Side-chain swaps in a nanobody designed against an Lrp/AsnC family regulator

The target was an Lrp/AsnC family transcriptional regulator from unclassified Candidatus Bathyarchaeota.

Target sequence: MKVSVYILIQTKIGEAWNVAKKVIEMKGVKMAHAVTGIYDVIAYAELDTLEEIKNLITELHTLKGVEKTHTAVSF

Starting nanobody, numbered sequentially along the chain: QVQLQESGGGLVQAGGSLTLSCAVSGLTFDDYIMGWFRQAPGKEREFVAAITWSGARTYYTDSVKGRFTISRDNAKNTVFLQMNSLKPEDTAVYYCAAALAALFYADFSEEEFDYWGQGTQVTVSS

Modelled complex:
């Protein structure tokens, strides 16, 4: 059974589009949209384990232009 | 003016192979996820395969897994579909399609894809 997670990403100005493009290629990611508002990219992923969630978050922070992430596990 | 132009279709015997190509112009190719869809006579158009902007991830409908391979050459603005072990049920018009990577859902609905080619016929005889 996969765990559904939403990831709210703040990026440096002008980086939202490039971050979304890279995030959609990460394991388990089903959506990554550049958006307006407090956050700049919203991603949705389906992952099997807590370790995979940790790996995704770690990989996100390696991306150029990612400043801050918040993760919400979906019920 | 965006253009997607498929080529490589034709008649082939069951068990044979074909390679489809789609030449793309009028857009920034590496901002787009590329896909292949097909429509058999009397049926709805269905998803076949998709590939992300860099080529790092690929997706296939179950009926073609292990037989079809999608690839892209960003230097030539071209996406390919290698079709091996072809079956009569693969007979269809094949369409190339493009969707913005930064706005994409991995559900592969037709509504995700903004630009479409005219289609190329693939006919697999028994």
């Amino acid at each position: 059974m996969k765990v559904s997670v939403y990831i709210l990403i703040q990026t440096k100005i002008g980086e939202a589009w490039n971050v979304a493009k890279k995030v959609i290629e990460m394991k388990g990611v089903k959506m990554a949209h550049a958006v307006t508002g407090i956050y700049d990219v919203i991603a949705y992923a389906e992952l099997d384990t807590l370790e995979e969630i940790k790996n995704l978050i770690t990989e996100l922070h390696t991306l150029k232009g990612v400043e801050k992430t918040h993760t919400a596990v979906s019920f | 003016q965006v253009q997607l132009q498929e080529s490589g279709g034709g008649l082939v015997q069951a068990g044979g192979s074909l390679t489809l190509s789609c030449a793309v112009s009028g857009l920034t190719f590496d901002d787009y996820i590329m896909g292949w869809f097909r429509q058999a006579p009397g049926k709805e158009r269905e998803f076949v395969a998709a590939i992300t902007w860099s080529g790092a991830r690929t997706y296939y409908t179950d009926s073609v897994k292990g037989r079809f391979t999608i690839s892209r050459d960003n230097a030539k603005n071209t996406v390919f579909l290698q079709m091996n072990s072809l079956k009569p049920e693969d007979t269809a018009v094949y369409y190339c399609a493009a969707a913005l990577a930064a706005l994409f859902y991995a559900d592969f609905s037709e509504e995700e894809f903004d630009y479409w080619g005219q289609g190329t016929q693939v006919t697999v005889s028994s």

All structures and binding effects described here came from computation, not measurement.

Round 1 made L103→Y + Y105→E in the binder's CDR3. L103 had hydrogen-bonded through its backbone to target H33, and Y105 had rested against target M31 and H33. The variant was predicted to bind better than the starting design and became the reference. Y103 kept the backbone bond and added packing against target W17 and A34, E105 still met M31 and H33, and binder F104 gained a backbone-to-backbone hydrogen bond with target A32. Closer pairing with this target strand may explain the gain, although neither swap was isolated.

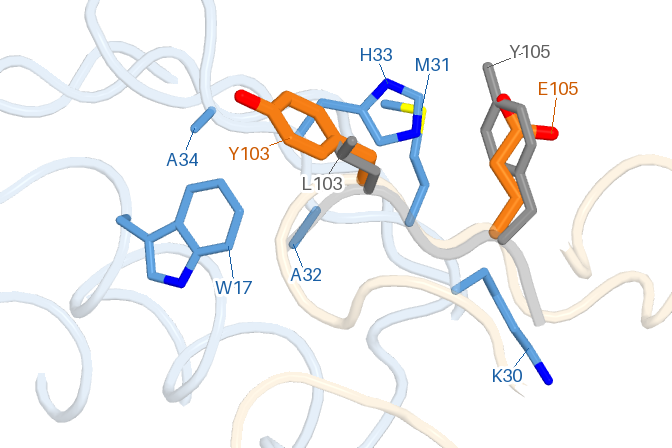
L103→Y + Y105→E beside target W17 and K30 to A34, with old side chains gray, new ones orange and target residues blue. These views use one predicted model apiece and draw its polar contacts as dashes; the discussion ignores those that don't recur across predictions.

Round 2 examined D30→T + A56→K. In CDR1, the backbone of D30 had bonded to target K21, and in CDR2, A56 had touched target E25. The prediction was enhanced binding, and both swaps entered the reference. T30 and K56 preserved those contacts, and binder Y103 gained packing against target H33. A lysine near the acidic E25 plausibly offered favorable electrostatics, but its contribution could not be separated from that of T30.

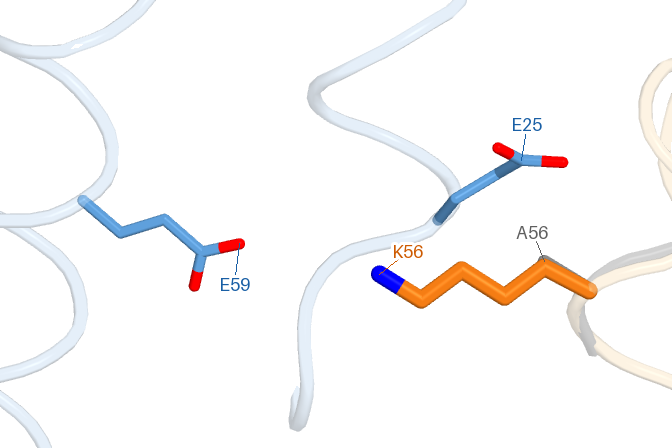
A56→K with target E25 and E59.

Round 3 applied Y103→L + E105→Y, restoring the starting residues. Y103 had lain against target H33, and E105 against target M31. By the model's reckoning, the variant was a weaker binder than the reference, which was retained. L103 touched target W17 and bonded through its backbone to H33, and Y105 still met M31, but the bond between binder F104 and target A32 disappeared. This mirrored round 1 and suggested that the residues flanking F104 influenced its backbone pairing.

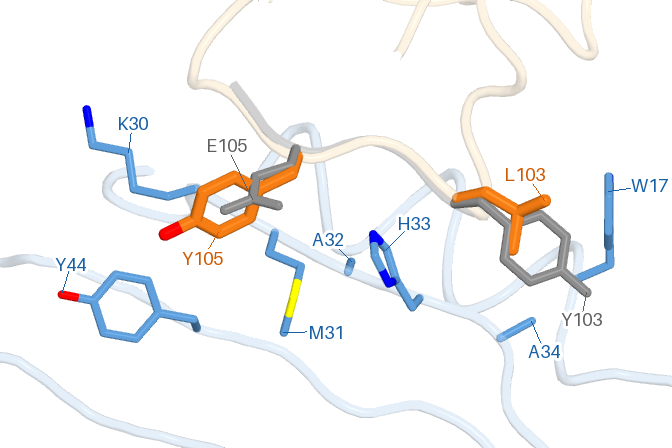
Y103→L + E105→Y with target W17, K30 to A34 and Y44.

Round 4 introduced T52→N + R57→I in CDR2. T52 had hydrogen-bonded to target E25, R57 had bonded to the backbone of target I24, M26 and V29, and both had packed against E25. Predicted binding went down sharply, and the reference stood. The variant could not be placed reliably on the target, so its contacts were unknown. Asparagine may have fitted E25 less well than the threonine hydroxyl did, although isoleucine could also have contributed.

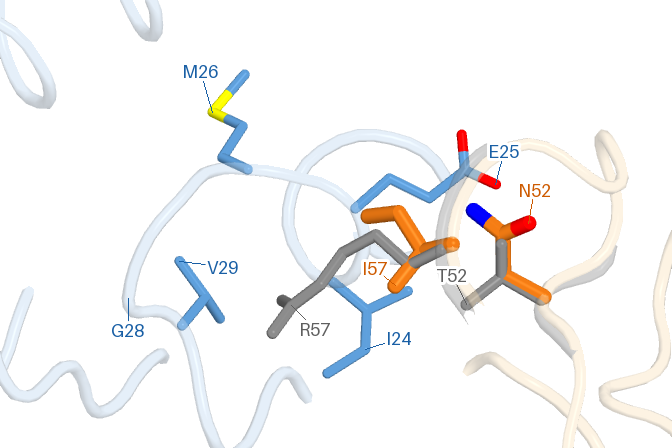
T52→N + R57→I overlaid on the reference pose, with target I24, E25, M26, G28 and V29.

Round 5 tried R57→P + Y103→Q, replacing the same backbone-binding arginine and the tyrosine that lay against target H33. Carrying these swaps, the binder formed a modelled interaction far weaker than that of the reference, and the pair was dropped. No dependable structure emerged. Proline restricts the backbone and lacks an amide hydrogen, so it may have distorted CDR2, but this round alone could not apportion the loss.

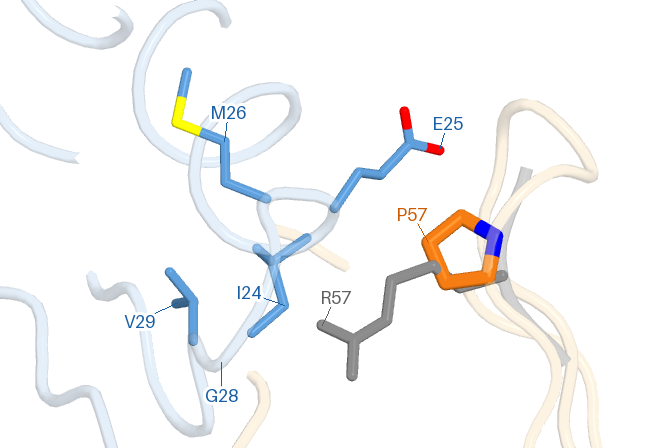
R57→P with target I24, E25, M26, G28 and V29.

Round 6 made T52→Y + A102→I. T52 had bonded to target E25, while A102 had sat against target W17 and paired with the backbone of A34. The variant was predicted to be a far worse binder than the reference and was set aside. Its placement was uncertain. Both swaps put larger side chains where small ones had lain close to the target, making crowding at either site a reasonable inference.

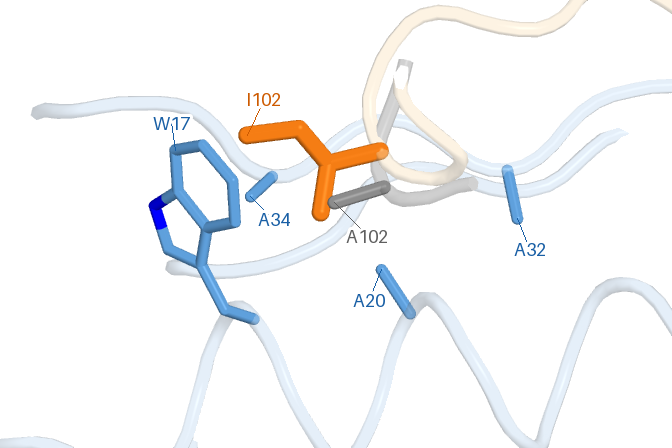
A102→I overlaid on the reference pose, with target W17, A20, A32 and A34.

Round 7 examined T52→D + S54→G. Both original residues had hydrogen-bonded to target E25, S54 through its backbone as well as its side chain. The prediction was greatly reduced binding, leaving the reference unchanged. No trustworthy contacts could be read. The swaps removed both hydroxyls and put a negative charge near the target glutamate, which probably made this part of CDR2 a poor partner for it.

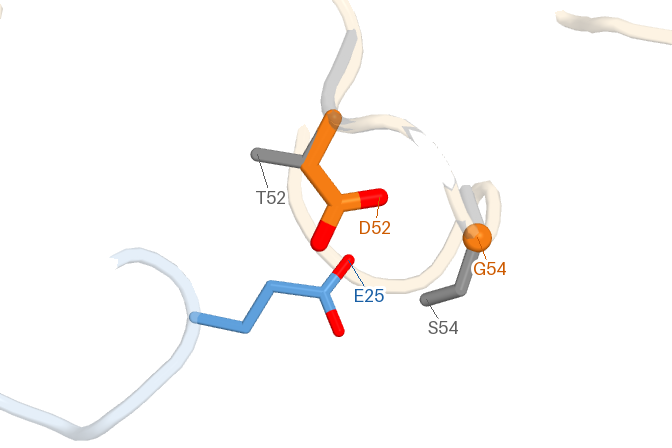
T52→D + S54→G overlaid on the reference pose, with target E25.

Round 8 introduced Y59→D + F104→L. Y59 had only grazed target I24, whereas F104 had packed against it and paired with the backbone of target A32. By the model's reckoning, the variant bound far more weakly than the reference, and it was not kept. Its arrangement on the target was unresolved. Losing aromatic cover over the hydrophobic I24, or bringing a charge near it, may have been responsible.

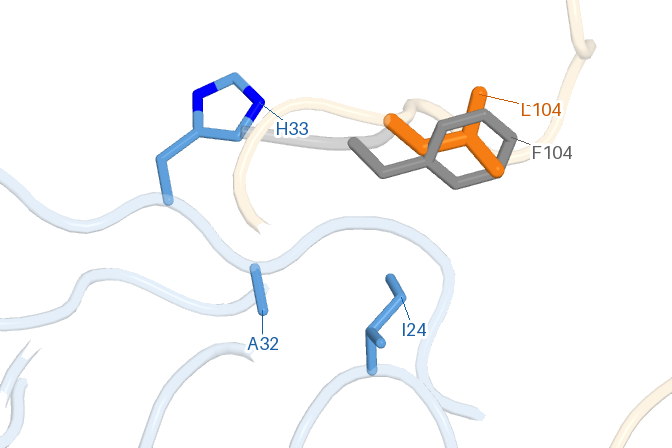
F104→L with target I24, A32 and H33.

Round 9 combined Y103→F + F104→L + A106→L. Y103 had touched target H33, F104 had engaged target I24 and A32, and A106 had both packed against target K30 and paired with its backbone. Computed binding went down, so the reference stayed. F103 lay against target W17, and L106 kept the K30 contacts while reaching I24, but L104 only skimmed the surface. Binder A102 lost its bond to target A34, as did binder R57 its bonds to target I24 and V29. The added packing apparently did not make up for looser strand pairing.

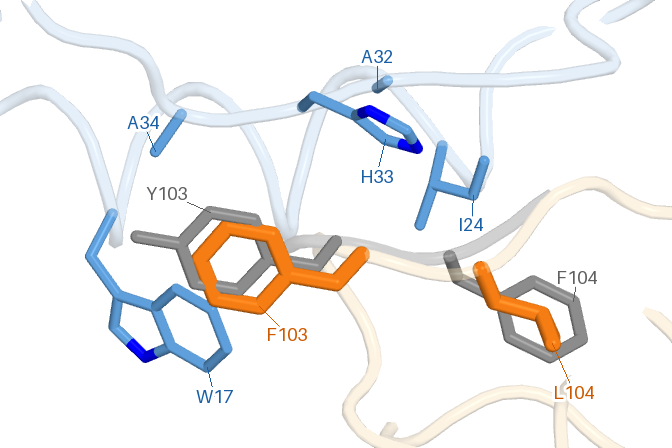
Y103→F + F104→L with target W17, I24 and A32 to A34.

Round 10 tried T30→D + E105→Y + A106→G. The backbone of T30 had bonded to target K21, E105 had rested on target M31, and A106 had packed and paired with target K30. With these swaps, the predicted interaction was far weaker than that of the reference, and none was carried forward. No reliable complex was obtained. Binder D30 and Y105 had both been accommodated in the starting design, so suspicion fell on the flexible glycine, perhaps compounded by the tyrosine.

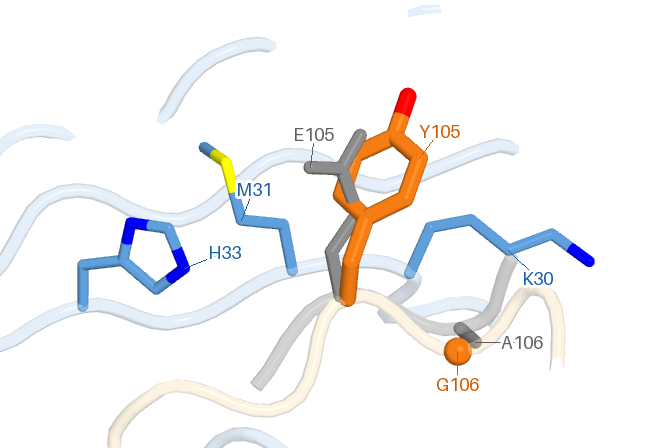
E105→Y + A106→G with target K30, M31 and H33.

Round 11 made R57→V + E112→Q. R57 had bonded to the backbone of target I24, M26 and V29 and leaned on E25, while E112 in CDR3 had made no lasting target contact. The variant was predicted to be a better binder and became the reference. V57 kept only the packing against E25, Q112 had no consistent contact, and binder K56 ceased to pack against E25. These contacts did not explain the gain, but they indicated that the arginine's hydrogen bonds were dispensable.

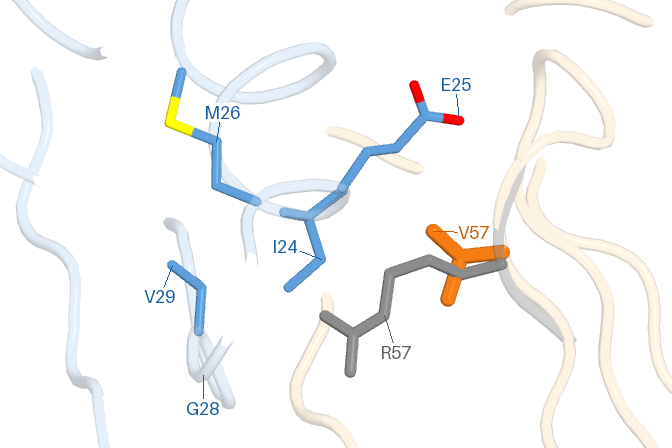
R57→V with target I24, E25, M26, G28 and V29.

Round 12 examined D31→T + S54→N. In CDR1, D31 had formed a salt bridge with target K21 and had both packed against and hydrogen-bonded to target W17. S54 had bonded to target E25. The prediction was much reduced binding, and the reference was kept. The variant had no well-defined position on the target. Threonine could not supply the charge pair and asparagine may have been too long to replace serine, so either could have caused the loss.

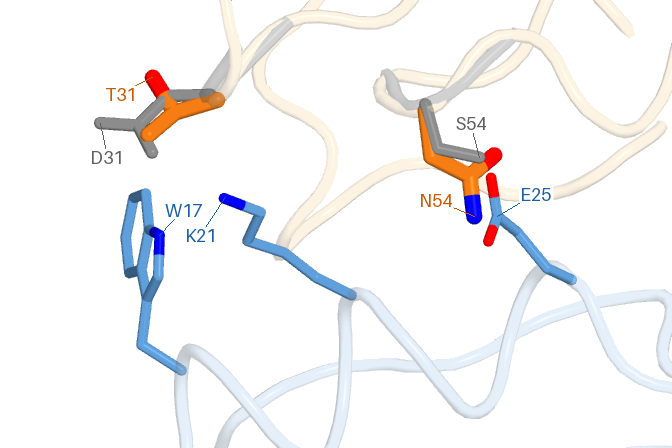
D31→T + S54→N overlaid on the reference pose, with target W17, K21 and E25.

Round 13 introduced D31→F + G55→Q. D31 had engaged target W17 and K21, and G55 had just brushed target E25. By the model's reckoning, this was a far weaker binder than the reference, and it was discarded. Its contacts could not be assigned. Removal of the salt bridge, shared with round 12, was a likely cause, although a long side chain in place of glycine might also have strained CDR2.

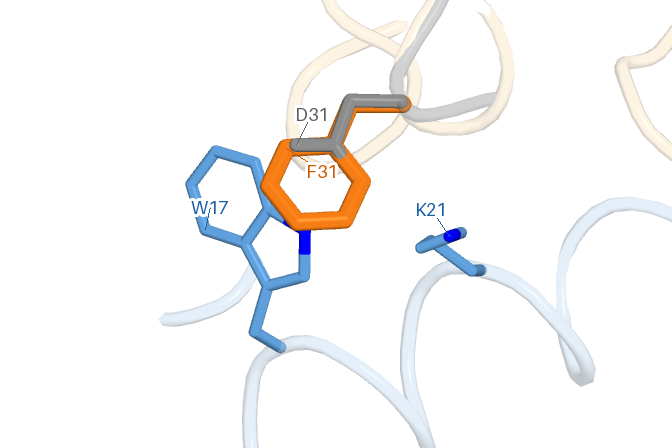
D31→F overlaid on the reference pose, with target W17 and K21.

Round 14 tried S54→N + V57→H. S54 had hydrogen-bonded to target E25, and V57 had packed against the same residue. Modelled binding went down steeply, and the reference held. No credible binding geometry was found. Asparagine at binder position 54 again accompanied a large loss, consistent with a need for a short hydroxyl side chain, but the histidine's effect could not be separated.

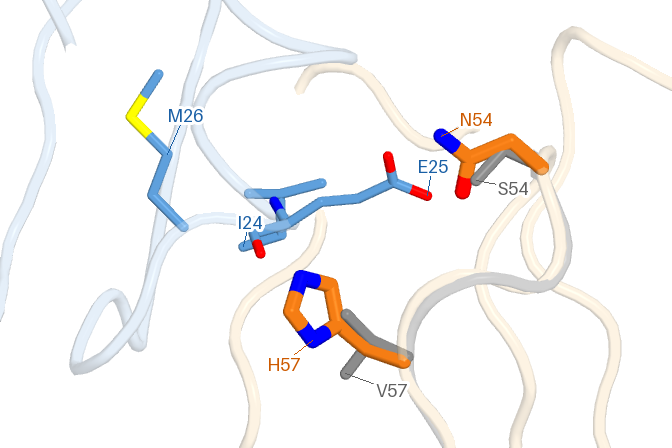
S54→N + V57→H overlaid on the reference pose, with target I24, E25 and M26.

Round 15 applied V57→L + F104→V. V57 had touched target E25, while F104 had covered target I24 and paired with A32. Carrying both swaps, the binder made a far weaker computed interaction than the reference did, and neither was retained. The structure was too uncertain to interpret. As in rounds 8 and 9, a smaller aliphatic residue had replaced F104, suggesting that its ring helped to seat CDR3, although leucine at 57 may have added to the loss.

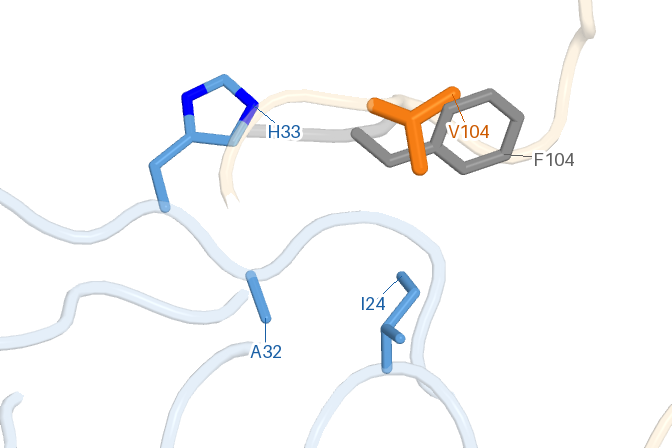
F104→V with target I24, A32 and H33.

Round 16 combined G55→S + Y103→Q + E105→D. G55 had grazed target E25, Y103 had packed against target W17, H33 and A34 with a backbone bond to H33, and E105 had rested on target M31. The variant was predicted to be a better binder than the reference and replaced it. S55 still only brushed E25. Q103 kept the H33 bond and added one to the backbone of A34, while D105 stayed against M31 and bonded to H33. Binder K56 regained packing against target E25, and binder D31 lost its packing against target W17. The new polar contacts plausibly outweighed the lost aromatic packing, although no swap was isolated. The result also pointed to proline, rather than glutamine, as the likelier problem in round 5.

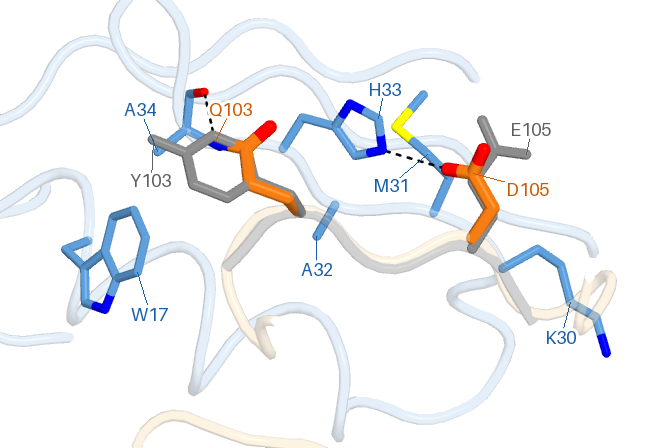
Y103→Q + E105→D with target W17 and K30 to A34.

The round 16 design was the best overall and was predicted to bind far better than the starting nanobody, with a confidently modelled interface. It carried D30→T + G55→S + A56→K + R57→V + L103→Q + Y105→D + E112→Q.

Final sequence: QVQLQESGGGLVQAGGSLTLSCAVSGLTFTDYIMGWFRQAPGKEREFVAAITWSSKVTYYTDSVKGRFTISRDNAKNTVFLQMNSLKPEDTAVYYCAAALAAQFDADFSEEQFDYWGQGTQVTVSS

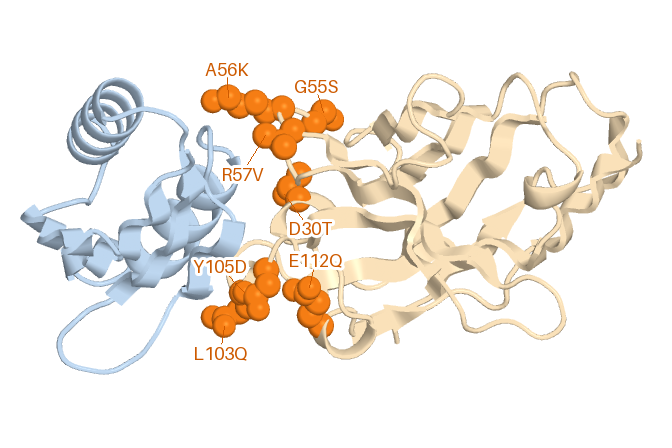
The final complex, with the target pale blue, the binder pale orange and side chains that differ from the start as orange spheres.

Taken together, the predictions favored a binder whose CDR3 paired with the target strand, joining the backbones of binder A102, F104 and A106 to those of target A34, A32 and K30. They favored alanine at 102 and 106, phenylalanine at 104 against target I24, and packing of binder L100 and A102 against target W17. The preferred combination placed a hydrogen-bonding glutamine at 103, where tyrosine had also served, and an acidic residue at 105 beside target M31 and H33. Along the target helix, they favored aspartate at binder position 31 opposite target K21, binder W53 across K21 and E25, small hydroxyl side chains at 52 and 54 bonded to E25, and a compact valine at 57.

Because swaps always came in groups, the features to avoid were inferred from combinations. The predictions disfavored variants that removed the charge at binder position 31, replaced the hydroxyls at 52 or 54, shrank F104, enlarged A102, or placed proline at 57 or glycine at 106.